Researcher: The surface this nanobody covers is a patch of helices, loops and strand on a DUF952 domain-containing protein from an Armatimonadota bacterium.

The target is: MESLYHITTGRDWEAAVASDTPYTLSTLGKTLDEVGFIHCSFAGQVARIANHFYRDQTGLVLLTIDPARLQSPVKVESVAGTDEQFPHLYGPLHPEAVVSCQEFAPGPDGVFTFGVRSES

The starting nanobody is: QVKLQESGGGLVQPGESLTLSCAVSVRINIFSLMGWYRQAPGKQREMVASIDMFDDAKYLDSVKGRFTVSRDNTKNTVKLQMNSLKPEDTAIYYCNAVERLRGGDRQYWGQGTQVTVSS

The predicted pose of the binder on its target:
């Protein structure tokens, strides 16, 4: 399985790292306990998720996750209403599975991009 | 507490239009699916239109081309534009939202709004 990605805030990620506890948030203020999984994306899904759900937010980071280092299962599935499938992590995200944490912000046009060089 | 409140129902003549609106007490971006169901007297409740978290819509075959569902995340509303109304569209219309939670999906329902199309 290729790398997985998770969008969160630098504040939330640093809080988990600083407390030496696994990360247990999901999306948009929901927790792992509330939803049952941490929502993740494949590379080709990152920009679409960011542009639909995160355009009004700042201080975001993009976590790159190595699925071989995960301690909980990943299910590739859809939710009600959509046929598109996403990788869902059914358990806490441990920092050792995160191979990169990079600042994630829209370009000058207000649009998030990922995995593709911006045209200039 | 999640609350859904429909408005915009009423009595109209065939061929006329109505716009239903559903005001939601929480951010609607938490729902994987939102939409509209209807129930006519003596019939089962049926899905009329749905809109997913990416704004992709699906419709009951009998309303395709006449009804349009949309949502506005900044106003926390979902709307159903109903054009070319027919007597067969007479029903109570309900707003619905689906939230994914541990243990399964949770549905929320509004109280319903009556749409009556007379001849």
């Amino acid at each position: 399985m290729e790398s997985l990605y998770h969008i969160t805030t630098g504040r939330d990620w640093e809080a988990a790292v600083a407390s030496d506890t696994p990360y247990t948030l999901s999306t948009l203020g929901k927790t792992l306990d509330e939803v049952g999984f941490i929502h993740c994306s494949f590379a080709g899904q990152v920009a679409r998720i960011a542009n639909h759900f995160y355009r009004d937010q700042t201080g975001l980071v993009l976590l790159t996750i190595d699925p071989a280092r995960l301690q909980s299962p990943v299910k590739v599935e859809s939710v009600a209403g959509t046929d598109e499938q996403f990788p869902h992590l059914y358990g806490p995200l441990h920092p050792e599975a995160v191979v990169s944490c990079q600042e994630f912000a829209p370009g000058p046009d207000g649009v998030f991009t990922f995995g593709v060089r911006s045209e200039s | 507490q999640v609350k859904l409140q429909e408005s915009g129902g009423g009595l109209v003549q065939p061929g006329e239009s109505l716009t239903l609106s559903c005001a939601v007490s929480v951010r609607i971006n938490i729902f994987s699916l939102m939409g509209w169901y209807r129930q006519a007297p003596g019939k089962q409740r049926e899905m009329v239109a749905s809109i997913d978290m990416f704004d992709d819509a699906k419709y009951l075959d009998s309303v395709k081309g006449r009804f349009t569902v949309s949502r506005d995340n900044t106003k926390n509303t979902v709307k159903l534009q109903m054009n070319s109304l027919k007597p067969e569209d007479t029903a109570i219309y309900y707003c619905n939202a689906v939230e994914r939670l541990r243990g399964g999906d949770r549905q929320y329902w509004g109280q319903g709004t009556q749409v009556t199309v007379s001849s």

How do they meet?

Modeller: The binder's CDR1 loop lies against target Val79 to Gly81, CDR2 against the helix bearing Arg48, Ile49, His52 and Phe53, and CDR3 along Lys30 to Phe37. Numbering is sequential, without an antibody scheme. All structures and binding effects here are computed, and would need experiments to confirm them.

Researcher: The first step gives the binder tyrosine in place of Met53 and histidine in place of Lys58. What happens?

Modeller: It ranks far worse, so the start remains the running best. In CDR2, Met53 rests against target Phe53, while Lys58 grazes target Gly81. The variant has no reliable placement, leaving the cause unclear.

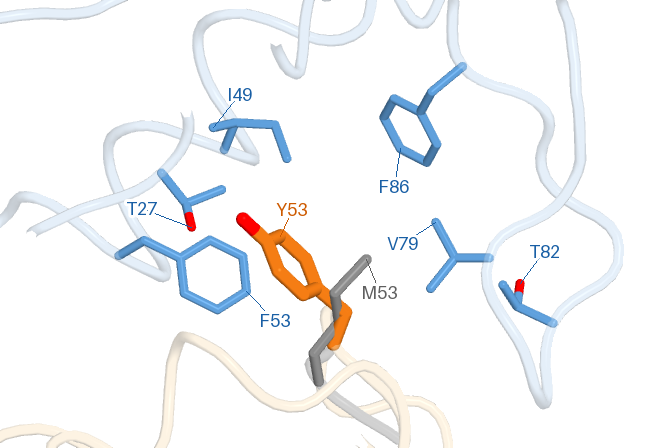
Tyrosine (orange) in place of binder Met53 (gray) is shown with target residues in blue, including Ile49, Phe53 and Phe86. In every panel, a dashed line is a polar contact in that particular model; a bond that most other predictions lack is treated as absent in the text.

Researcher: What about aspartate in place of Phe54 and asparagine in place of Leu101?

Modeller: Predicted binding is much weaker, and both swaps are dropped. CDR2's Phe54 nestles among target Arg48, Ile49, His52, Phe53 and Phe86, whereas CDR3's Leu101 only brushes target Glu34 and Val35. Burying a charge in that largely greasy site could be costly, but no dependable pose shows it.

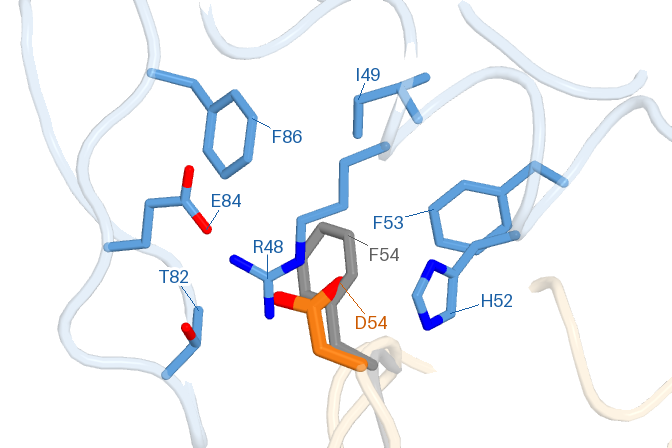
Aspartate in place of binder Phe54 is overlaid on the earlier pose, with target Arg48, Ile49, His52 and Phe86.

Researcher: And tyrosine in place of Asp52, with tryptophan in place of Arg102?

Modeller: This ranks far worse than the start. Asp52 in CDR2 touches target Gly81. Arg102 in CDR3 forms a salt bridge with target Asp33 and hydrogen bonds to the surrounding backbone. Tryptophan cannot supply that charge, though with the pose uncertain, either swap could be responsible.

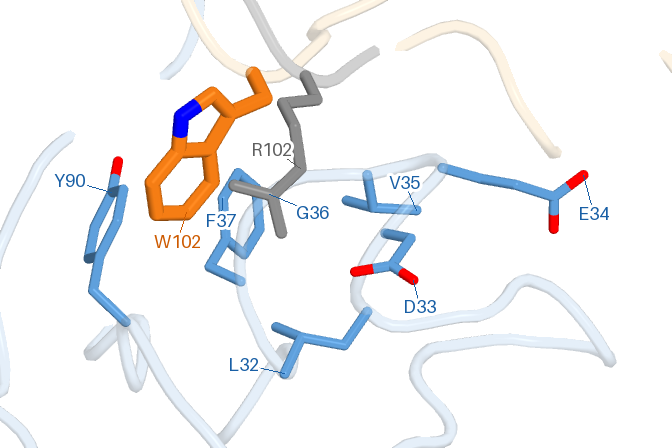
Tryptophan in place of binder Arg102 appears with target Leu32 to Phe37 and Tyr90.

Researcher: How does asparagine in place of Asp52 fare with lysine in place of Phe54?

Modeller: Predicted binding is far weaker, so the start stays. Lysine would bring positive charge near target Arg48, and asparagine removes a charge beside target Gly81. Repulsion is only a guess, since the binder finds no convincing position.

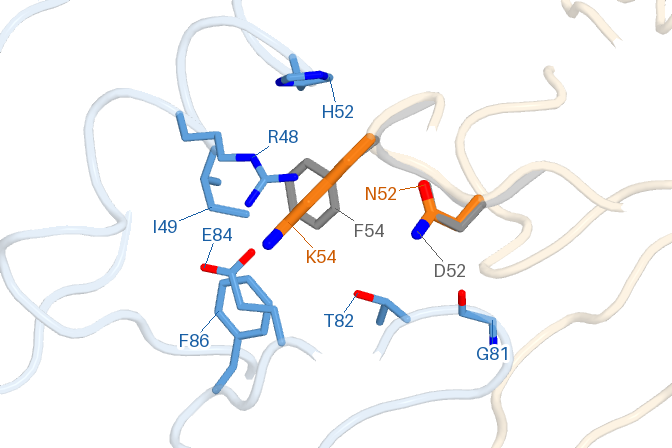
Lysine in place of binder Phe54 and asparagine in place of Asp52 are overlaid on the earlier pose, with target Arg48, His52 and Gly81.

Researcher: What follows from serine in place of Phe31 and arginine in place of Val98?

Modeller: The design ranks far better and becomes the running best, carrying both swaps forward. CDR1's Phe31 has no consistent target contact, while serine lightly touches target His39, Val79, Ala80 and His88. In CDR3, arginine presses against target Ala80, which valine only skims.

The pose also shifts. Binder Arg27 gains packing on target Leu28 and a backbone hydrogen bond to Lys30, and binder Ile30 meets target Thr27. Binder Ser32 loses its hold on target Val79 and Ala80, as binder Asp52 does on Gly81. A smaller residue at 31 may let CDR1 settle closer, but neither swap is tested alone.

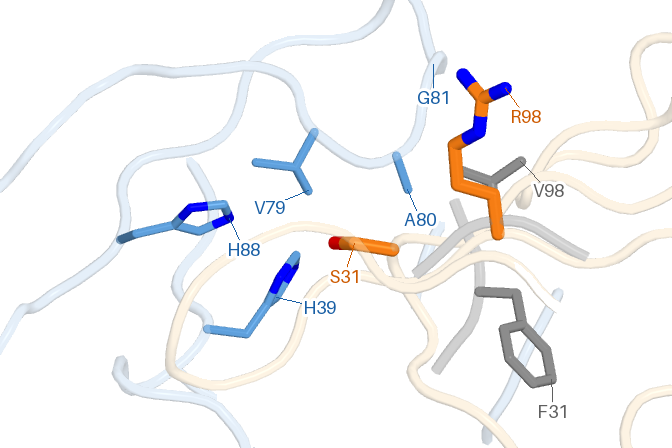
Serine in place of binder Phe31 and arginine in place of Val98 appear with target His39, Val79 and Ala80, the old binder overlaid on the new pose.

Researcher: What about alanine in place of Ser31 and tyrosine in place of Leu101?

Modeller: That ranks worse than the running best and is set aside. Light touches become firmer packing, alanine against target Val79 and tyrosine against target Glu34 and Val35, so the contacts do not explain the decline.

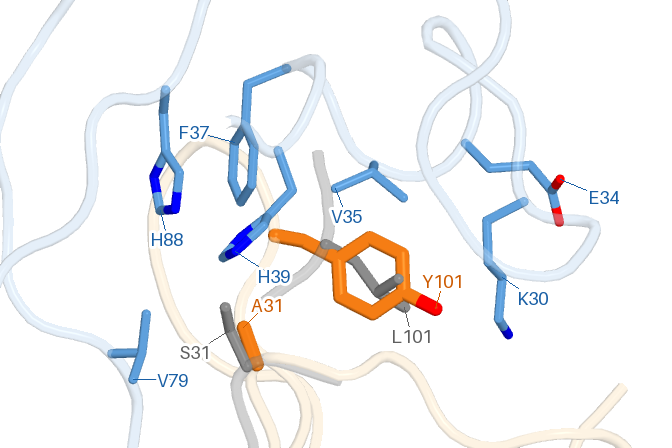
Tyrosine in place of binder Leu101 and alanine in place of Ser31 appear with target Glu34, Val35 and Val79.

Researcher: Suppose the binder has arginine in place of Phe54 and isoleucine in place of Arg102?

Modeller: Predicted binding is much weaker, and neither is kept. No trustworthy pose emerges, but the pair plausibly harms separate sites, putting charge beside target Ile49 and Phe86 while removing the salt bridge to target Asp33.

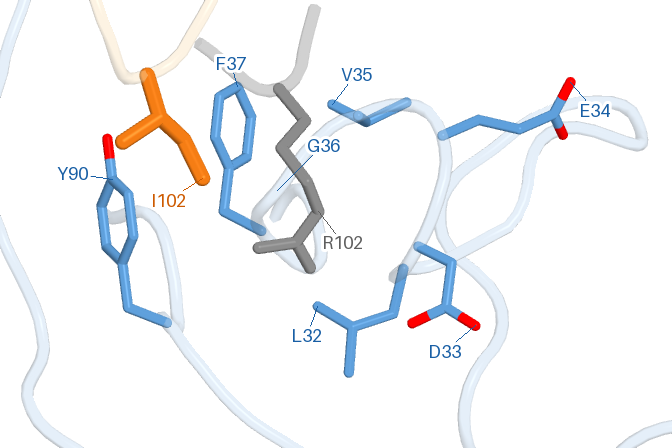
Isoleucine in place of binder Arg102 is overlaid on the earlier pose, with target Leu32 to Phe37.

Researcher: And tryptophan in place of Ser32, with tyrosine in place of Phe54?

Modeller: This step ranks far worse and is discarded. Ser32 in CDR1 just reaches target Ala80 and Thr82, where tryptophan may lack room. Tyrosine adds a hydroxyl that the site around target Ile49 may not accommodate. The modelled complex is too uncertain to separate these ideas.

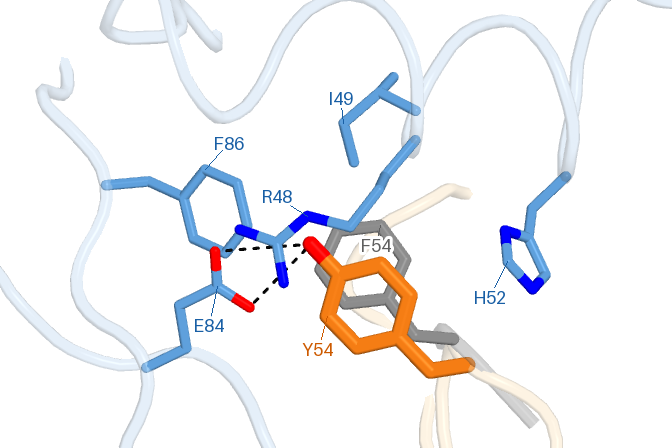
Tyrosine in place of binder Phe54 appears with target Arg48, Ile49, His52, Glu84 and Phe86.

Researcher: What comes of valine in place of Leu101 and methionine in place of Asp105?

Modeller: Predicted binding is weaker, so the running best holds. Valine leans on target Val35. Methionine, also in CDR3, keeps aspartate's packing on target Ala80 but loses its hydrogen bond to that backbone. Binder Arg27 also loses its bond to target Lys30. These losses may outweigh a new bond from binder Arg100 to the backbone of target Ser78.

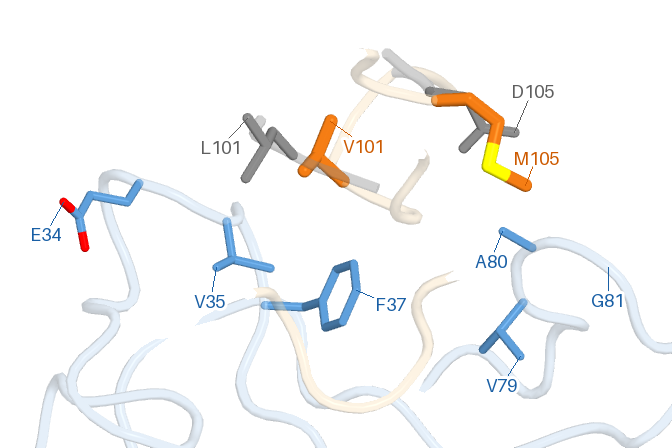
Methionine in place of binder Asp105 and valine in place of Leu101 appear with target Val35 and Ala80.

Researcher: How about serine in place of Lys58 and aspartate in place of Glu99?

Modeller: The pair ranks far worse and is dropped. In the running best, Lys58 makes a salt bridge with target Asp83, while CDR3's Glu99 grazes target Lys30 and Ala80. Losing the bridge may matter, although the variant cannot be placed reliably.

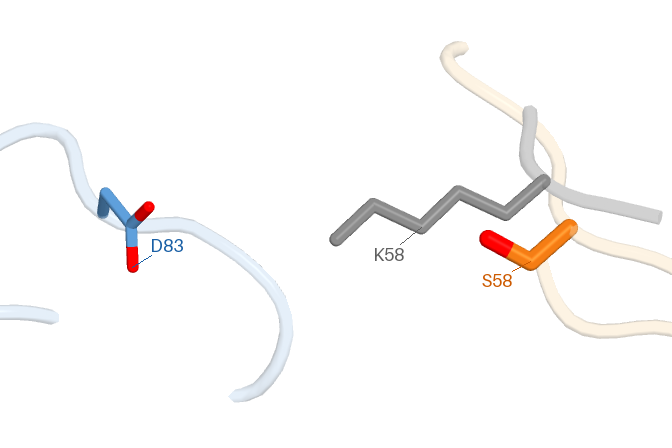
Serine in place of binder Lys58 appears with target Asp83.

Researcher: What does glycine in place of Arg98 do alongside proline in place of Arg102?

Modeller: It ranks worse, and both arginines stay. Glycine hardly reaches target Ala80. Proline fits against target Gly36, Phe37 and Tyr90, but gives up arginine's salt bridge and hydrogen bonds; it has no backbone NH to donate. Binder Arg100 gains a hydrogen bond to target Ser78 and loses its packing on Phe37. The new contacts apparently fail to compensate.

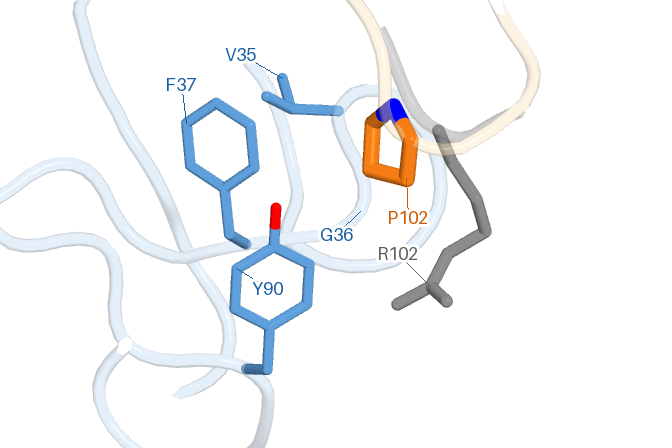
Proline in place of binder Arg102 appears with target Gly36, Phe37 and Tyr90, the old binder overlaid on the new pose.

Researcher: And glycine in place of Asp56, with isoleucine in place of Arg100?

Modeller: Predicted binding is weaker, leaving the running best unchanged. CDR2 position 56 has no steady contact either way. CDR3's Arg100 lies against target Phe37 and Val79 and hydrogen bonds to Tyr90, whereas isoleucine merely brushes target Val35 and Phe37. Shorter reach is a plausible cause, even though binder Met53 gains contact with target Val79.

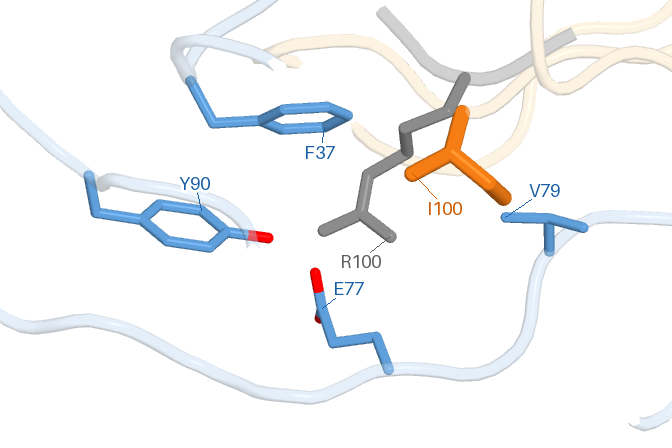
Isoleucine in place of binder Arg100 appears with target Phe37, Glu77, Val79 and Tyr90.

Researcher: What about isoleucine in place of Asn29 and glutamate in place of Phe54?

Modeller: That ranks far worse, and neither carries forward. CDR1's Asn29 skims target Thr27, Lys30 and Val35. Glutamate would put negative charge near target Glu84 and the nonpolar Ile49 and Phe86. That looks unfavorable, but there is no credible pose to check.

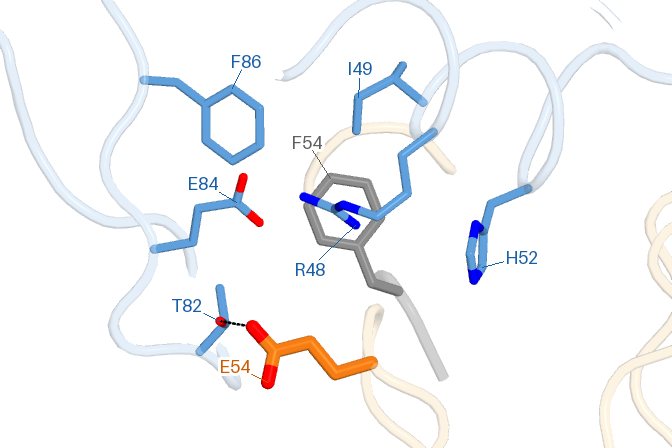
Glutamate in place of binder Phe54 appears with target Arg48, Ile49, Glu84 and Phe86.

Researcher: How does the binder fare with methionine in place of Ile30 and tyrosine in place of Arg98?

Modeller: Its predicted binding is far weaker, so both are rejected. CDR1's Ile30 tucks among target Thr27, Leu28, His39, Ile49 and Phe53, and Arg98 rests on target Ala80. Unbranched methionine or the rigid ring might fit poorly, though the new arrangement is unresolved.

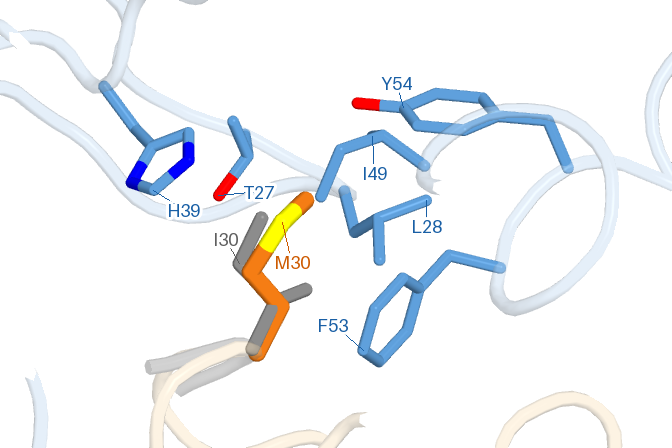
Methionine in place of binder Ile30 appears with target Thr27, His39, Ile49 and Phe53.

Researcher: And isoleucine in place of Ser31, with phenylalanine in place of Arg102?

Modeller: This ranks far worse, and the running best stands. Isoleucine could crowd target His39 and Val79, while phenylalanine cannot reproduce arginine's polar contacts around target Asp33. Both are inferences, as no clear pose forms.

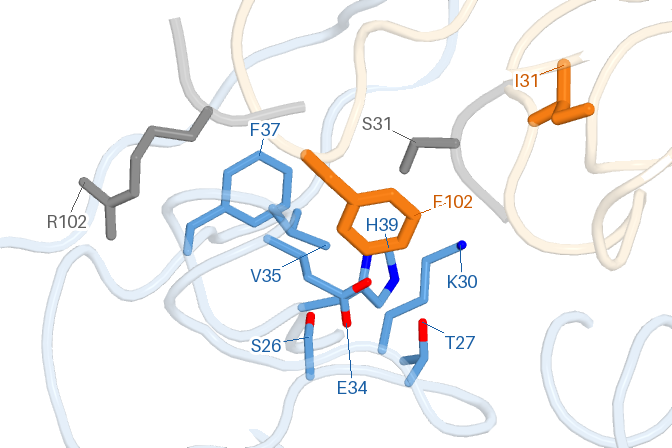
Phenylalanine in place of binder Arg102 and isoleucine in place of Ser31 are overlaid on the earlier pose, with target Val35, Phe37 and His39.

Researcher: What about leucine in place of Ile28 and leucine in place of Phe54?

Modeller: Predicted binding is stronger, and both swaps join the running best. CDR1 position 28 grazes target Lys30 before and after. Leu54 keeps the packing on target Arg48, Ile49, His52 and Glu84, but loses Phe86 and the backbone hydrogen bond to His52. Binder Asp55 now bonds to that histidine, and binder Leu33 and Asp52 meet target Thr82. A smaller hydrophobic side chain may let its neighbors approach, though the swap at 28 could contribute.

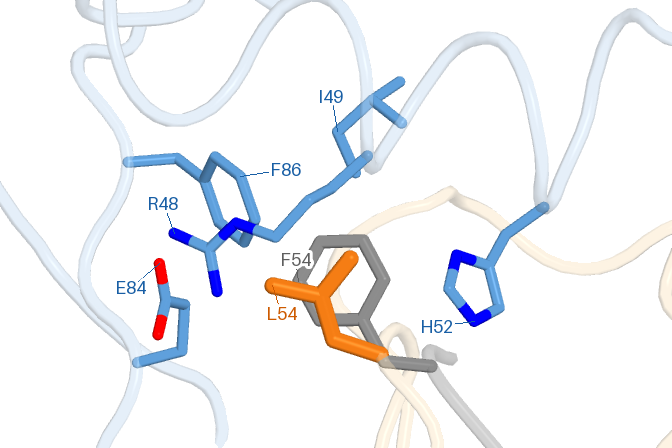
Leucine in place of binder Phe54 appears with target Arg48, Ile49, His52, Glu84 and Phe86.

Researcher: Which design is best overall?

Modeller: The one carrying Leu28, Ser31, Leu54 and Arg98. It ranks far better than the start, with a confidently predicted interface.

Its sequence is: QVKLQESGGGLVQPGESLTLSCAVSVRLNISSLMGWYRQAPGKQREMVASIDMLDDAKYLDSVKGRFTVSRDNTKNTVKLQMNSLKPEDTAIYYCNARERLRGGDRQYWGQGTQVTVSS

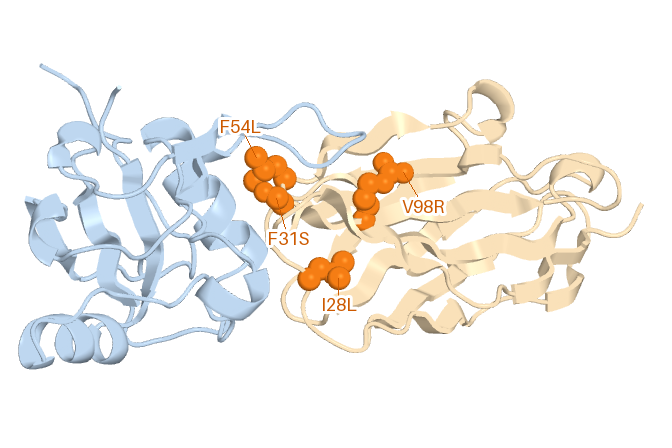
The whole final complex shows the target in pale blue and the binder in pale orange, with side chains that differ from the start as orange spheres.

Researcher: What does this target want from a binder?

Modeller: The predictions favor hydrophobic side chains at binder positions 30, 53 and 54, covering the surface around target Ile49 and Phe53, with small, polar serine at 31. Around these, binder Arg27 forms a salt bridge with target Asp56, while binder Asp55 and framework Asn73 hydrogen bond to target His52.

In CDR3, they favor Arg98 and a hydrogen-bonding Asp105 against target Ala80, and the long Arg100 across target Phe37 and Val79. They also favor keeping Arg102, although its final contacts are a backbone hydrogen bond with target Val35 and packing on Gly36, without the earlier salt bridge.

Because the swaps come in pairs, each preference is tentative. Still, the predictions argue against charge at binder position 54, bulk at 31 or 32, removing Lys58, and trading CDR3's polar contacts for nonpolar packing alone.